The binder covers a surface of a bacterial DUF4258 domain-containing protein where a short strand lies among helices and loops. The patch offers exposed backbone, hydrophobic side chains, and both acidic and basic groups.

Target sequence: MSKEPFKRSDALKFARRLLDEGSVVLKQHAKDRMKERRLATTDIENIIEGGFINSEGEQRDGRWTYVIETPRMGLAVAFRCDEAGEAHELVIVSVWRKS

Starting nanobody (VHH): QVQLVESGGGLVQAGGSLRLSCAASGLIFSLYTMAWFRRAPGKEREFVAAISPSGRITYYADSVKGRFTISRDHAKNTVSLQMNSLRPEDTAVYYCAALNSDRIDLWDNEDAYDYWGQGTRVTVSA

Predicted complex (target, then binder):
Amino acid sequence: MSKEPFKRSDALKFARRLLDEGSVVLKQHAKDRMKERRLATTDIENIIEGGFINSEGEQRDGRWTYVIETPRMGLAVAFRCDEAGEAHELVIVSVWRKS
Amino acid sequence: QVQLVESGGGLVQAGGSLRLSCAASGLIFSLYTMAWFRRAPGKEREFVAAISPSGRITYYADSVKGRFTISRDHAKNTVSLQMNSLRPEDTAVYYCAALNSDRIDLWDNEDAYDYWGQGTRVTVSA
């Protein structure tokens, strides 16, 4: 059984752990968006390491999504969970600059 | 001078697995995005997978997502491609490539890559 939605503090902790473990994958959609803005992998790493989750997770198309934010950037992420419901991979869904 | 040398190619039946390896020398490995491309007979070379300089972020072509895994080992200056659930359409020469940039918009653009290996052939039989 899935353990999602994760609490905000847990989701952030898991995202940071998965980044440290090298278990972060970009979806095609996120890559396409980043293509227009010439974003680097360091931008994603900085958001995860320095950002916060300010809202509860939301379910879209059967997948829980969480938003990690800094004052300048937002990052939408999802988790792939194993059979025990533990997060084992972080999926980057979208990224944007805040105006 | 930079060298990228692929190994691990061969003949395998559909549903099987192979692990490709690429040894890099003559460059500061940790500064490079590493990628795998492939060229099937009679087709243009296409992107397969890339991994960030830190090894922390990866990206895959839709055709291989969930089946292939890219990884790198900074101590050995190697990048690997674990290929599972192989299909006949995965038959190709697989190339290792290195890009002196961490800009994500360049990862699937073969013209952006600075260095290329000679390729290793993978044949997947029905």

Numbering is sequential along each chain and follows no antibody scheme. All structures here, and all gains and losses, are computed rather than measured. The nanobody meets the target mainly through its CDR2 and CDR3 loops. Each step edits the reference, meaning the best design so far, which at first is the starting nanobody.

## Step 1: S54R, R56G, D105E

In CDR2, Ser54 hydrogen-bonds to target Glu45, while Arg56 lies against target Leu19 and Gly22 and forms salt bridges with Asp20, Glu45 and Glu49. In CDR3, Asp105 rests on target Lys35.

Predicted target engagement is reduced relative to the reference, and the edits are dropped. No reliable binding pose emerges. Losing the Arg56 salt bridges is a plausible cause, but the edits cannot be separated.

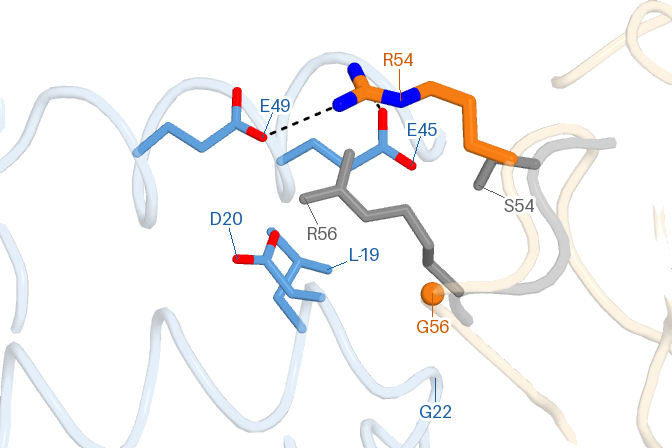
R56G and S54R near target Leu19, Asp20, Glu45 and Glu49, with old side chains gray, new ones orange and target residues blue. The close-ups each come from a single predicted structure, whose polar contacts are dashed; some don't hold up in repeat predictions, and the text doesn't count them.

## Step 2: T58S

Thr58 in CDR2 pairs its backbone with target Val24 and Leu26, and makes a further hydrogen bond to the Val24 backbone.

Applied to the reference, T58S is predicted to favor binding, and it is carried forward. Ser58 keeps the backbone pairing without the extra bond, and binder Ile104 stops leaning on target Ala40 and Thr41. These losses do not explain the gain, though an unbranched side chain may sit more easily beside the strand.

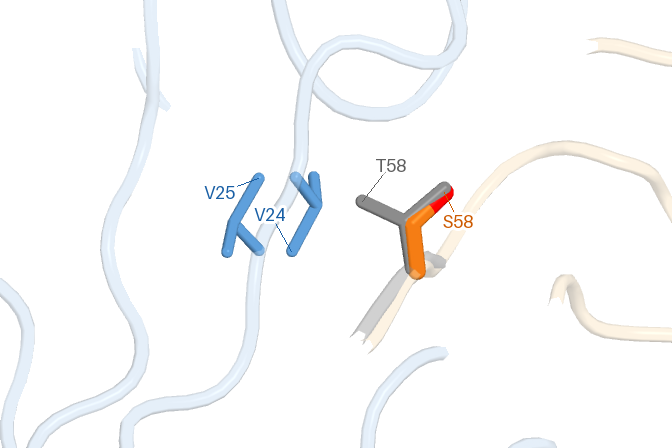
T58S beside target Val24 and Val25.

## Step 3: R56H

Binder Arg56 reaches across target Leu19 and Gly22 and pairs with Asp20, Glu45 and Glu49. In this reference its backbone also bonds to target Val24.

The R56H edit severely compromises predicted affinity and is discarded. The nanobody can no longer be placed with confidence. Histidine is shorter and mostly uncharged, so it probably cannot bridge the acidic cluster.

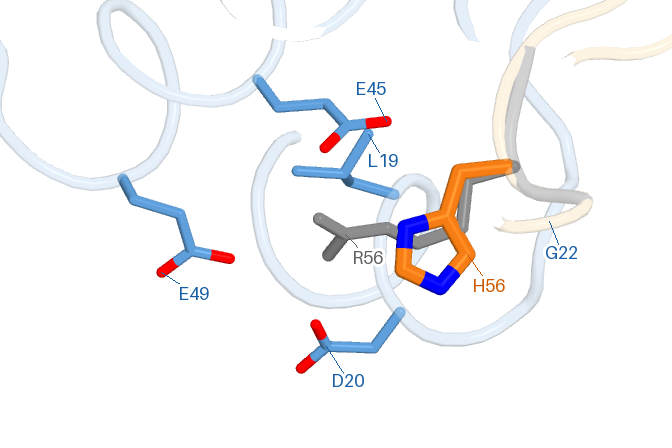
R56H with target Asp20, Glu45 and Glu49.

## Step 4: R56F

Phenylalanine replaces the same arginine, which contacts target Leu19 and the acidic cluster.

Modelled engagement falls far below that of the reference, which stands. No dependable pose is found. A ring could in principle cover the leucine, but it is rigid and offers the nearby carboxylates no countercharge.

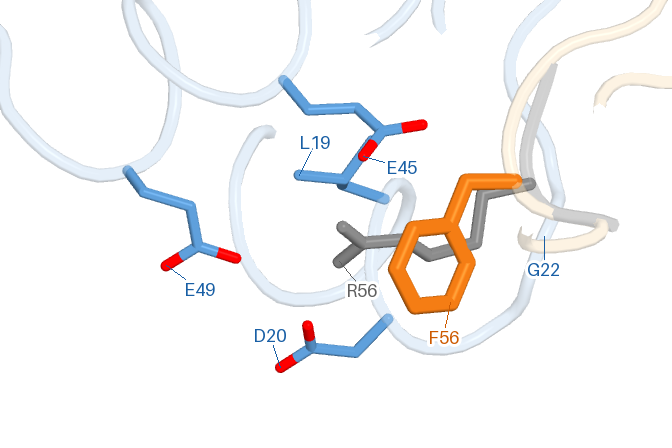
R56F with target Leu19, Asp20, Glu45 and Glu49.

## Step 5: R56M, I57V, D102N

Next to the salt-bridging Arg56, binder Ile57 fits among target Val24, Leu26, Thr41 and Ile44. Asp102 in CDR3 touches target Ala40, pairs its backbone with Thr41 and hydrogen-bonds to Thr42.

Applied to the reference, these edits strongly disfavor computed binding and are not kept. The pose becomes uncertain. Removing the charge at 56 and trimming the side chain at 57 may both contribute, while the part played by D102N is unknown.

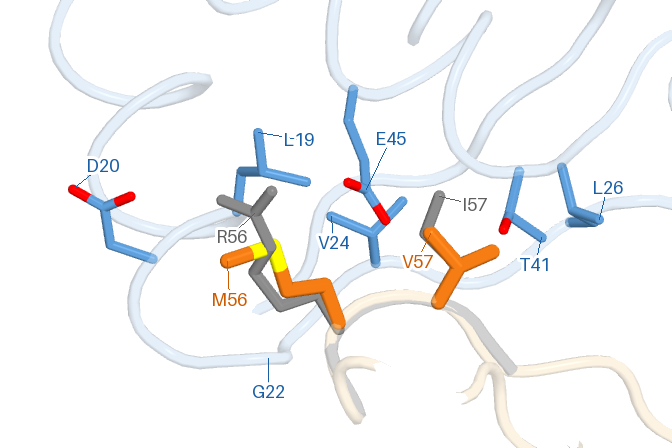
R56M and I57V near target Asp20, Val24, Leu26, Thr41 and Glu45.

## Step 6: N100L, D111G, D114N

Asn100, Asp111 and Asp114 all lie in CDR3, and none is in lasting contact with the target.

Together the edits boost predicted affinity, and this variant becomes the reference. The new residues make no stable contact either, so the interface offers no direct explanation. A shift in loop shape or the removal of negative charge might help, but no single edit can be credited.

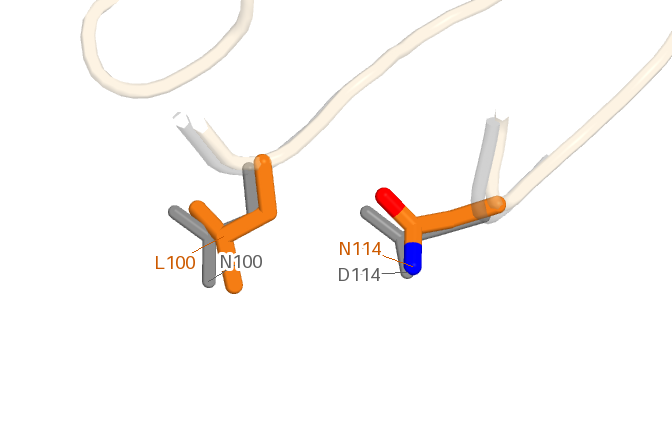
N100L and D114N, with no target residue near enough to draw.

## Step 7: I57G

Ile57 in CDR2 occupies the largely hydrophobic pocket formed by target Val24, Leu26, Thr41 and Ile44.

The computed effect of I57G on engagement is a large reduction, so isoleucine stays. The variant has no well-defined pose. Glycine would leave the pocket empty and may also loosen the backbone just before it pairs with the target strand.

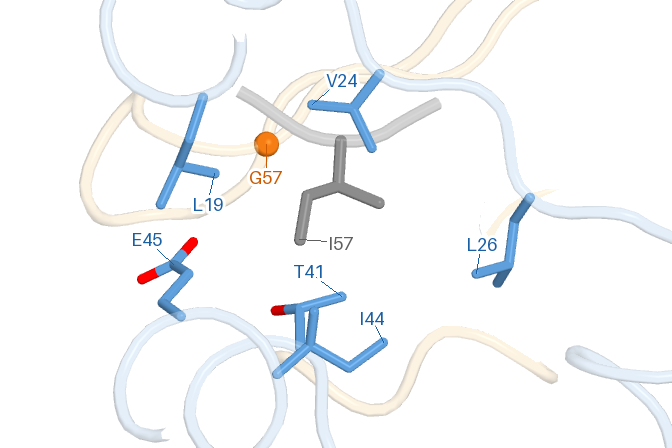
I57G among target Val24, Leu26, Thr41 and Ile44.

## Step 8: I57V

This edit shortens binder Ile57 by one carbon while preserving its branching, in the same pocket of target Val24, Leu26, Thr41 and Ile44.

Applied to the reference, I57V is expected to disfavor binding and is set aside. Val57 still meets target Val24, Leu26 and Thr41 but falls short of Ile44. That extra reach appears to be part of what isoleucine contributes.

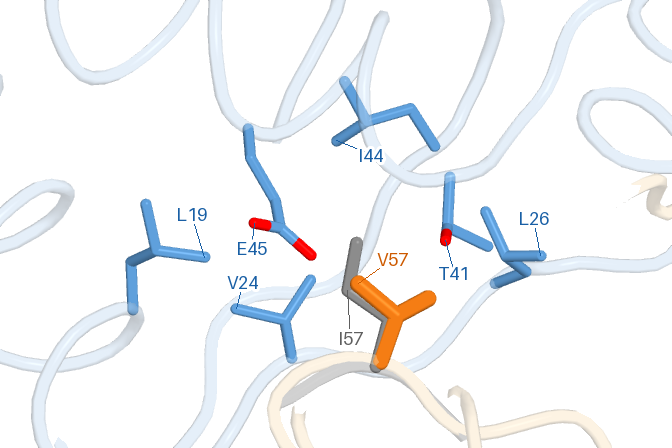
I57V with target Val24, Leu26, Thr41 and Ile44.

## Step 9: I57Y, S58M, R103M

Binder Ile57 fills the pocket, Ser58 pairs with the target strand, and Arg103 in CDR3 sits near the like charge of target Arg38.

The combination sharply compromises modelled affinity, leaving the reference unchanged. No trustworthy pose results. Larger residues at 57 and 58 may crowd the interface and outweigh any relief of repulsion at 103, although this step isolates none of them.

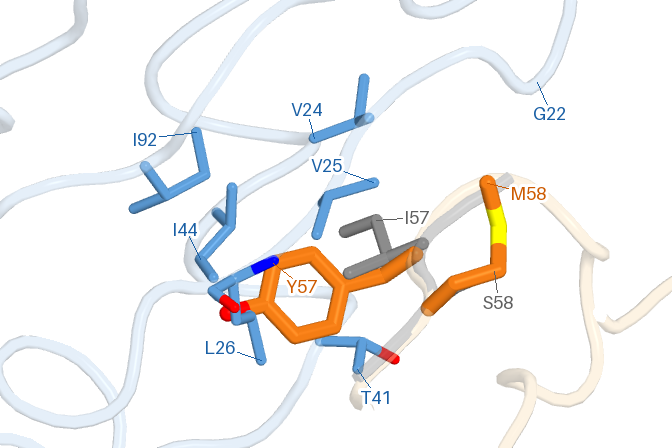
I57Y and S58M, laid onto the earlier design's pose, near target Val24, Val25, Leu26 and Ile44.

## Step 10: D102F

Asp102 in CDR3 lies against target Ala40, with a backbone hydrogen bond to Thr41 and another hydrogen bond to Thr42.

Predicted engagement is greatly improved, and D102F joins the reference. Phe102 only grazes target Ala40, and the hydrogen bonds are gone. Elsewhere, binder Ile104 gains contact with target Lys35, and binder Arg103 is no longer close to target Arg38. The benefit therefore seems indirect, with CDR3 settling into better packing and less repulsion.

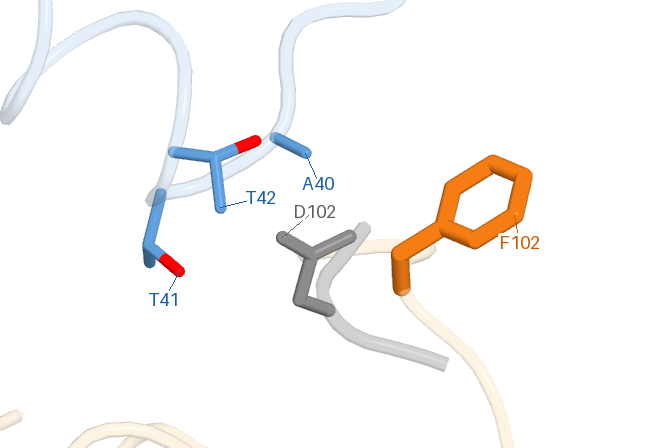
D102F beside target Ala40, Thr41 and Thr42.

## Step 11: S58T

Binder Ser58, whose backbone pairs with target Val24 and Leu26, reverts to threonine.

Applied to the reference, S58T strongly disfavors predicted binding, so serine is retained. Thr58 regains the extra hydrogen bond to the target Val24 backbone, but binder Ile104 loses target Lys35. Step 2 shows the same preference for serine. Threonine's methyl group may shift the fit at a cost that the added bond does not repay.

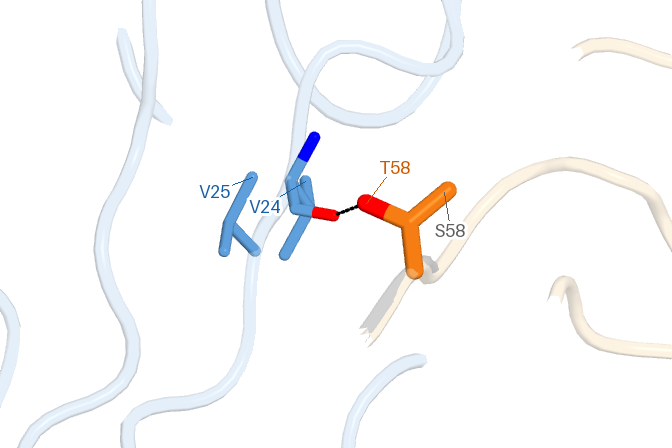
S58T beside target Val24 and Val25.

## Step 12: S54Y

Ser54 in CDR2 makes a hydrogen bond to target Glu45.

The S54Y edit heavily compromises computed affinity and is dropped. Tyr54 merely brushes target Thr42 and Glu45. Binder Phe102 gains a backbone bond to target Thr41 and contact with Thr42, but binder Arg103 again approaches target Arg38, and binder Ile104 leaves target Lys35. Tyrosine seems too long to reproduce serine's bond, and its bulk may undo the CDR3 arrangement from step 10.

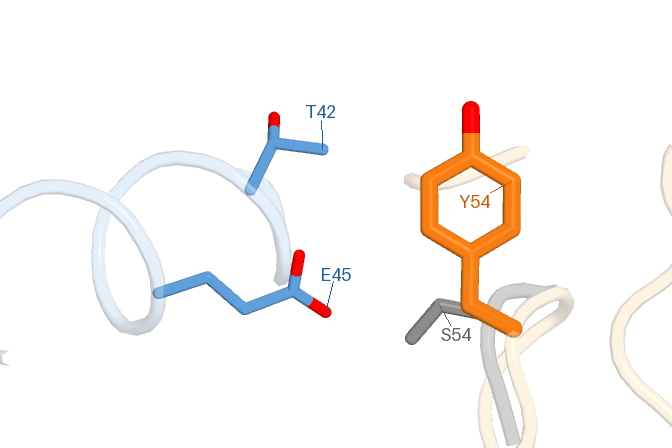
S54Y near target Thr42 and Glu45.

## Step 13: R56L

Binder Arg56 combines packing against target Leu19, Gly22 and Glu45 with salt bridges to Asp20, Glu45 and Glu49.

With R56L, modelled engagement is reduced, and the reference holds. Leu56 preserves contact with target Leu19 and Gly22 but engages none of the acidic residues. This suggests that packing supplies only part of arginine's value.

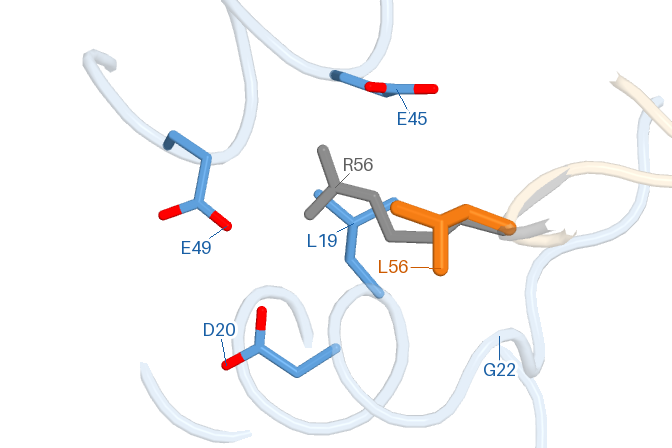
R56L with target Leu19, Asp20, Gly22, Glu45 and Glu49.

## Step 14: R56N

Asparagine, polar but neutral, takes the place of binder Arg56 at the target's acidic cluster.

Applied to the reference, R56N is predicted to disfavor binding and is not adopted. Asn56 touches target Leu19 and Gly22 and adds a backbone bond to Val24, but the salt bridges vanish. Polarity apparently cannot substitute for a long, positively charged side chain.

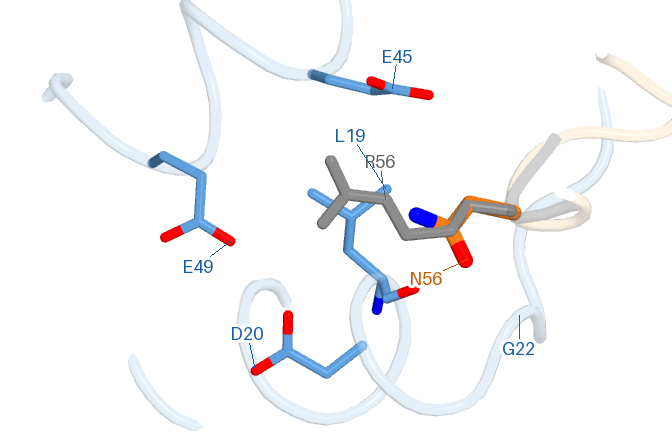
R56N near target Leu19, Asp20, Gly22, Glu45 and Glu49.

## Step 15: I57L

Binder Ile57, nestled against target Val24, Leu26, Thr41 and Ile44, becomes its isomer leucine.

The I57L edit greatly compromises expected affinity and is discarded. Leu57 touches the same residues, so its own contacts do not explain the drop. Binder Ser58 gains a bond to the target Val24 backbone while binder Ile104 loses target Lys35, echoing step 11. The different branching may nudge the nanobody into a less favorable position.

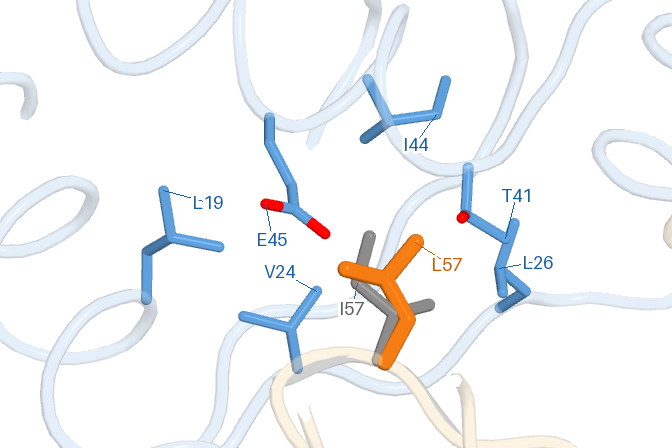
I57L among target Val24, Leu26, Thr41 and Ile44.

## Step 16: S58W

Binder Ser58 lies along the target strand, held by backbone bonds to Val24 and Leu26.

Computed engagement with S58W is far below that of the reference, and serine stays. The complex has no clear pose. Backbone pairing needs the chains to approach closely, which the large indole probably obstructs.

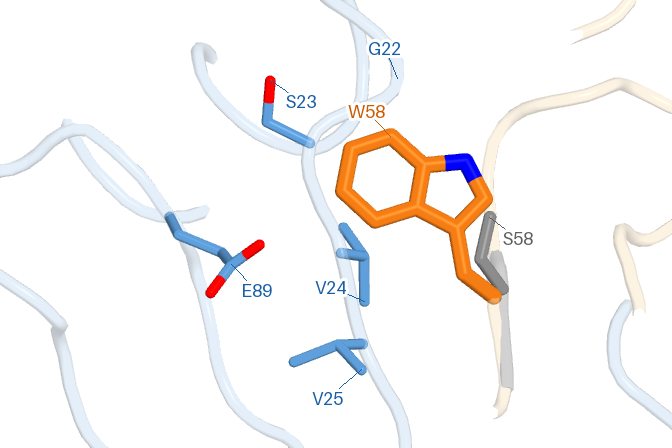
S58W near target Gly22, Ser23, Val24, Val25 and Glu89.

## Step 17: G55Q, R56Y, F102Y

In CDR2, Gly55 lightly touches target Gly22, and Arg56 bridges the acidic cluster. In CDR3, Phe102 skims target Ala40.

Applied to the reference, the edits strongly disfavor modelled binding, and none is kept. No convincing pose is obtained. The result agrees with the other ring substitutions at 56, though the edits at 55 and 102 could also contribute.

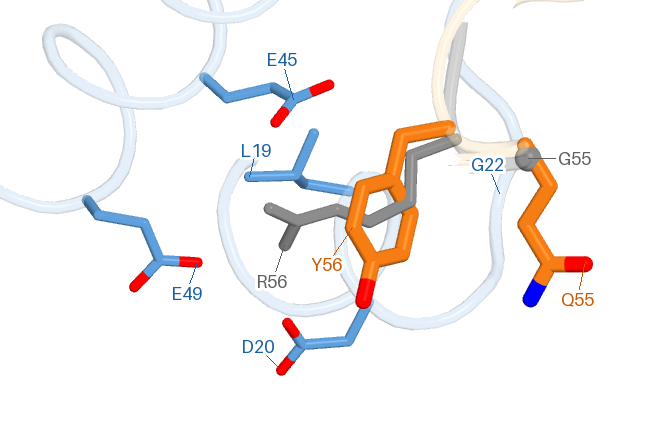
R56Y and G55Q near target Asp20, Gly22, Glu45 and Glu49.

## Step 18: I57E

Glutamate replaces binder Ile57, which contacts target Val24, Leu26, Thr41 and Ile44.

The I57E edit severely compromises predicted affinity and is rejected. The nanobody's placement is unresolved. Burying a carboxylate among hydrophobic groups is likely to be costly, and nearby target Glu45 may repel it.

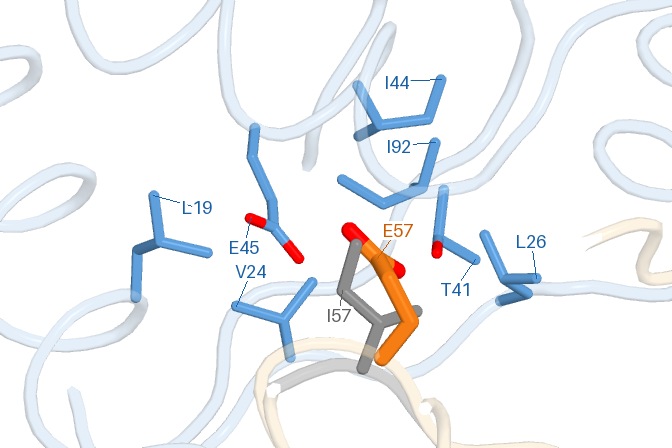
I57E, laid onto the earlier design's pose, among target Val24, Leu26, Ile44 and Glu45.

## The best design

The best design is the reference set in step 10, which carries T58S, N100L, D102F, D111G and D114N. It is predicted to bind far better than the starting nanobody, and its interface is modelled with confidence.

Final sequence: QVQLVESGGGLVQAGGSLRLSCAASGLIFSLYTMAWFRRAPGKEREFVAAISPSGRISYYADSVKGRFTISRDHAKNTVSLQMNSLRPEDTAVYYCAALLSFRIDLWDNEGAYNYWGQGTRVTVSA

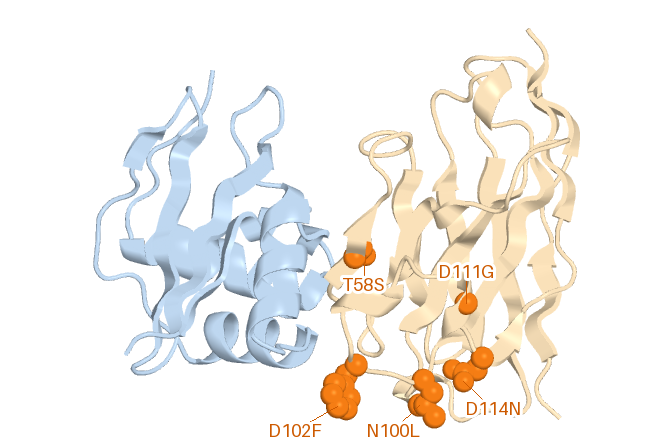
The whole final complex, with the target pale blue, the binder pale orange and side chains that differ from the start as orange spheres.

## What this target wants

The predictions favor a closely fitted CDR2. At binder position 56 they favor arginine, whose length and charge suit target Asp20, Glu45 and Glu49. At 57 they favor isoleucine for the pocket of target Val24, Leu26, Thr41 and Ile44, where even valine and leucine fare worse. Serine is preferred at 58, where the backbone pairs with the target strand, and at 54, where it bonds to target Glu45.

In CDR3, the favored arrangement puts Ile104 against target Leu26, Lys31, Met34 and Lys35 and keeps binder Arg103 away from target Arg38. Phenylalanine at 102 appears to support this while making little contact itself.

Other contacts persist without being tested individually. Binder Tyr59 meets target Leu26, Gln28 and Lys31, and binder Tyr60 covers target Val25. Binder Ser52 and Trp107 rest on target Thr41, while binder Asp105 and Asp108 meet target Lys35 and Lys31, respectively.

The predictions argue against uncharged residues at 56, especially rings, against a change of size, branching or charge at 57, and against bulk at 54 or 58. They also caution against choosing threonine at 58 for its extra hydrogen bond, since serine does better without it.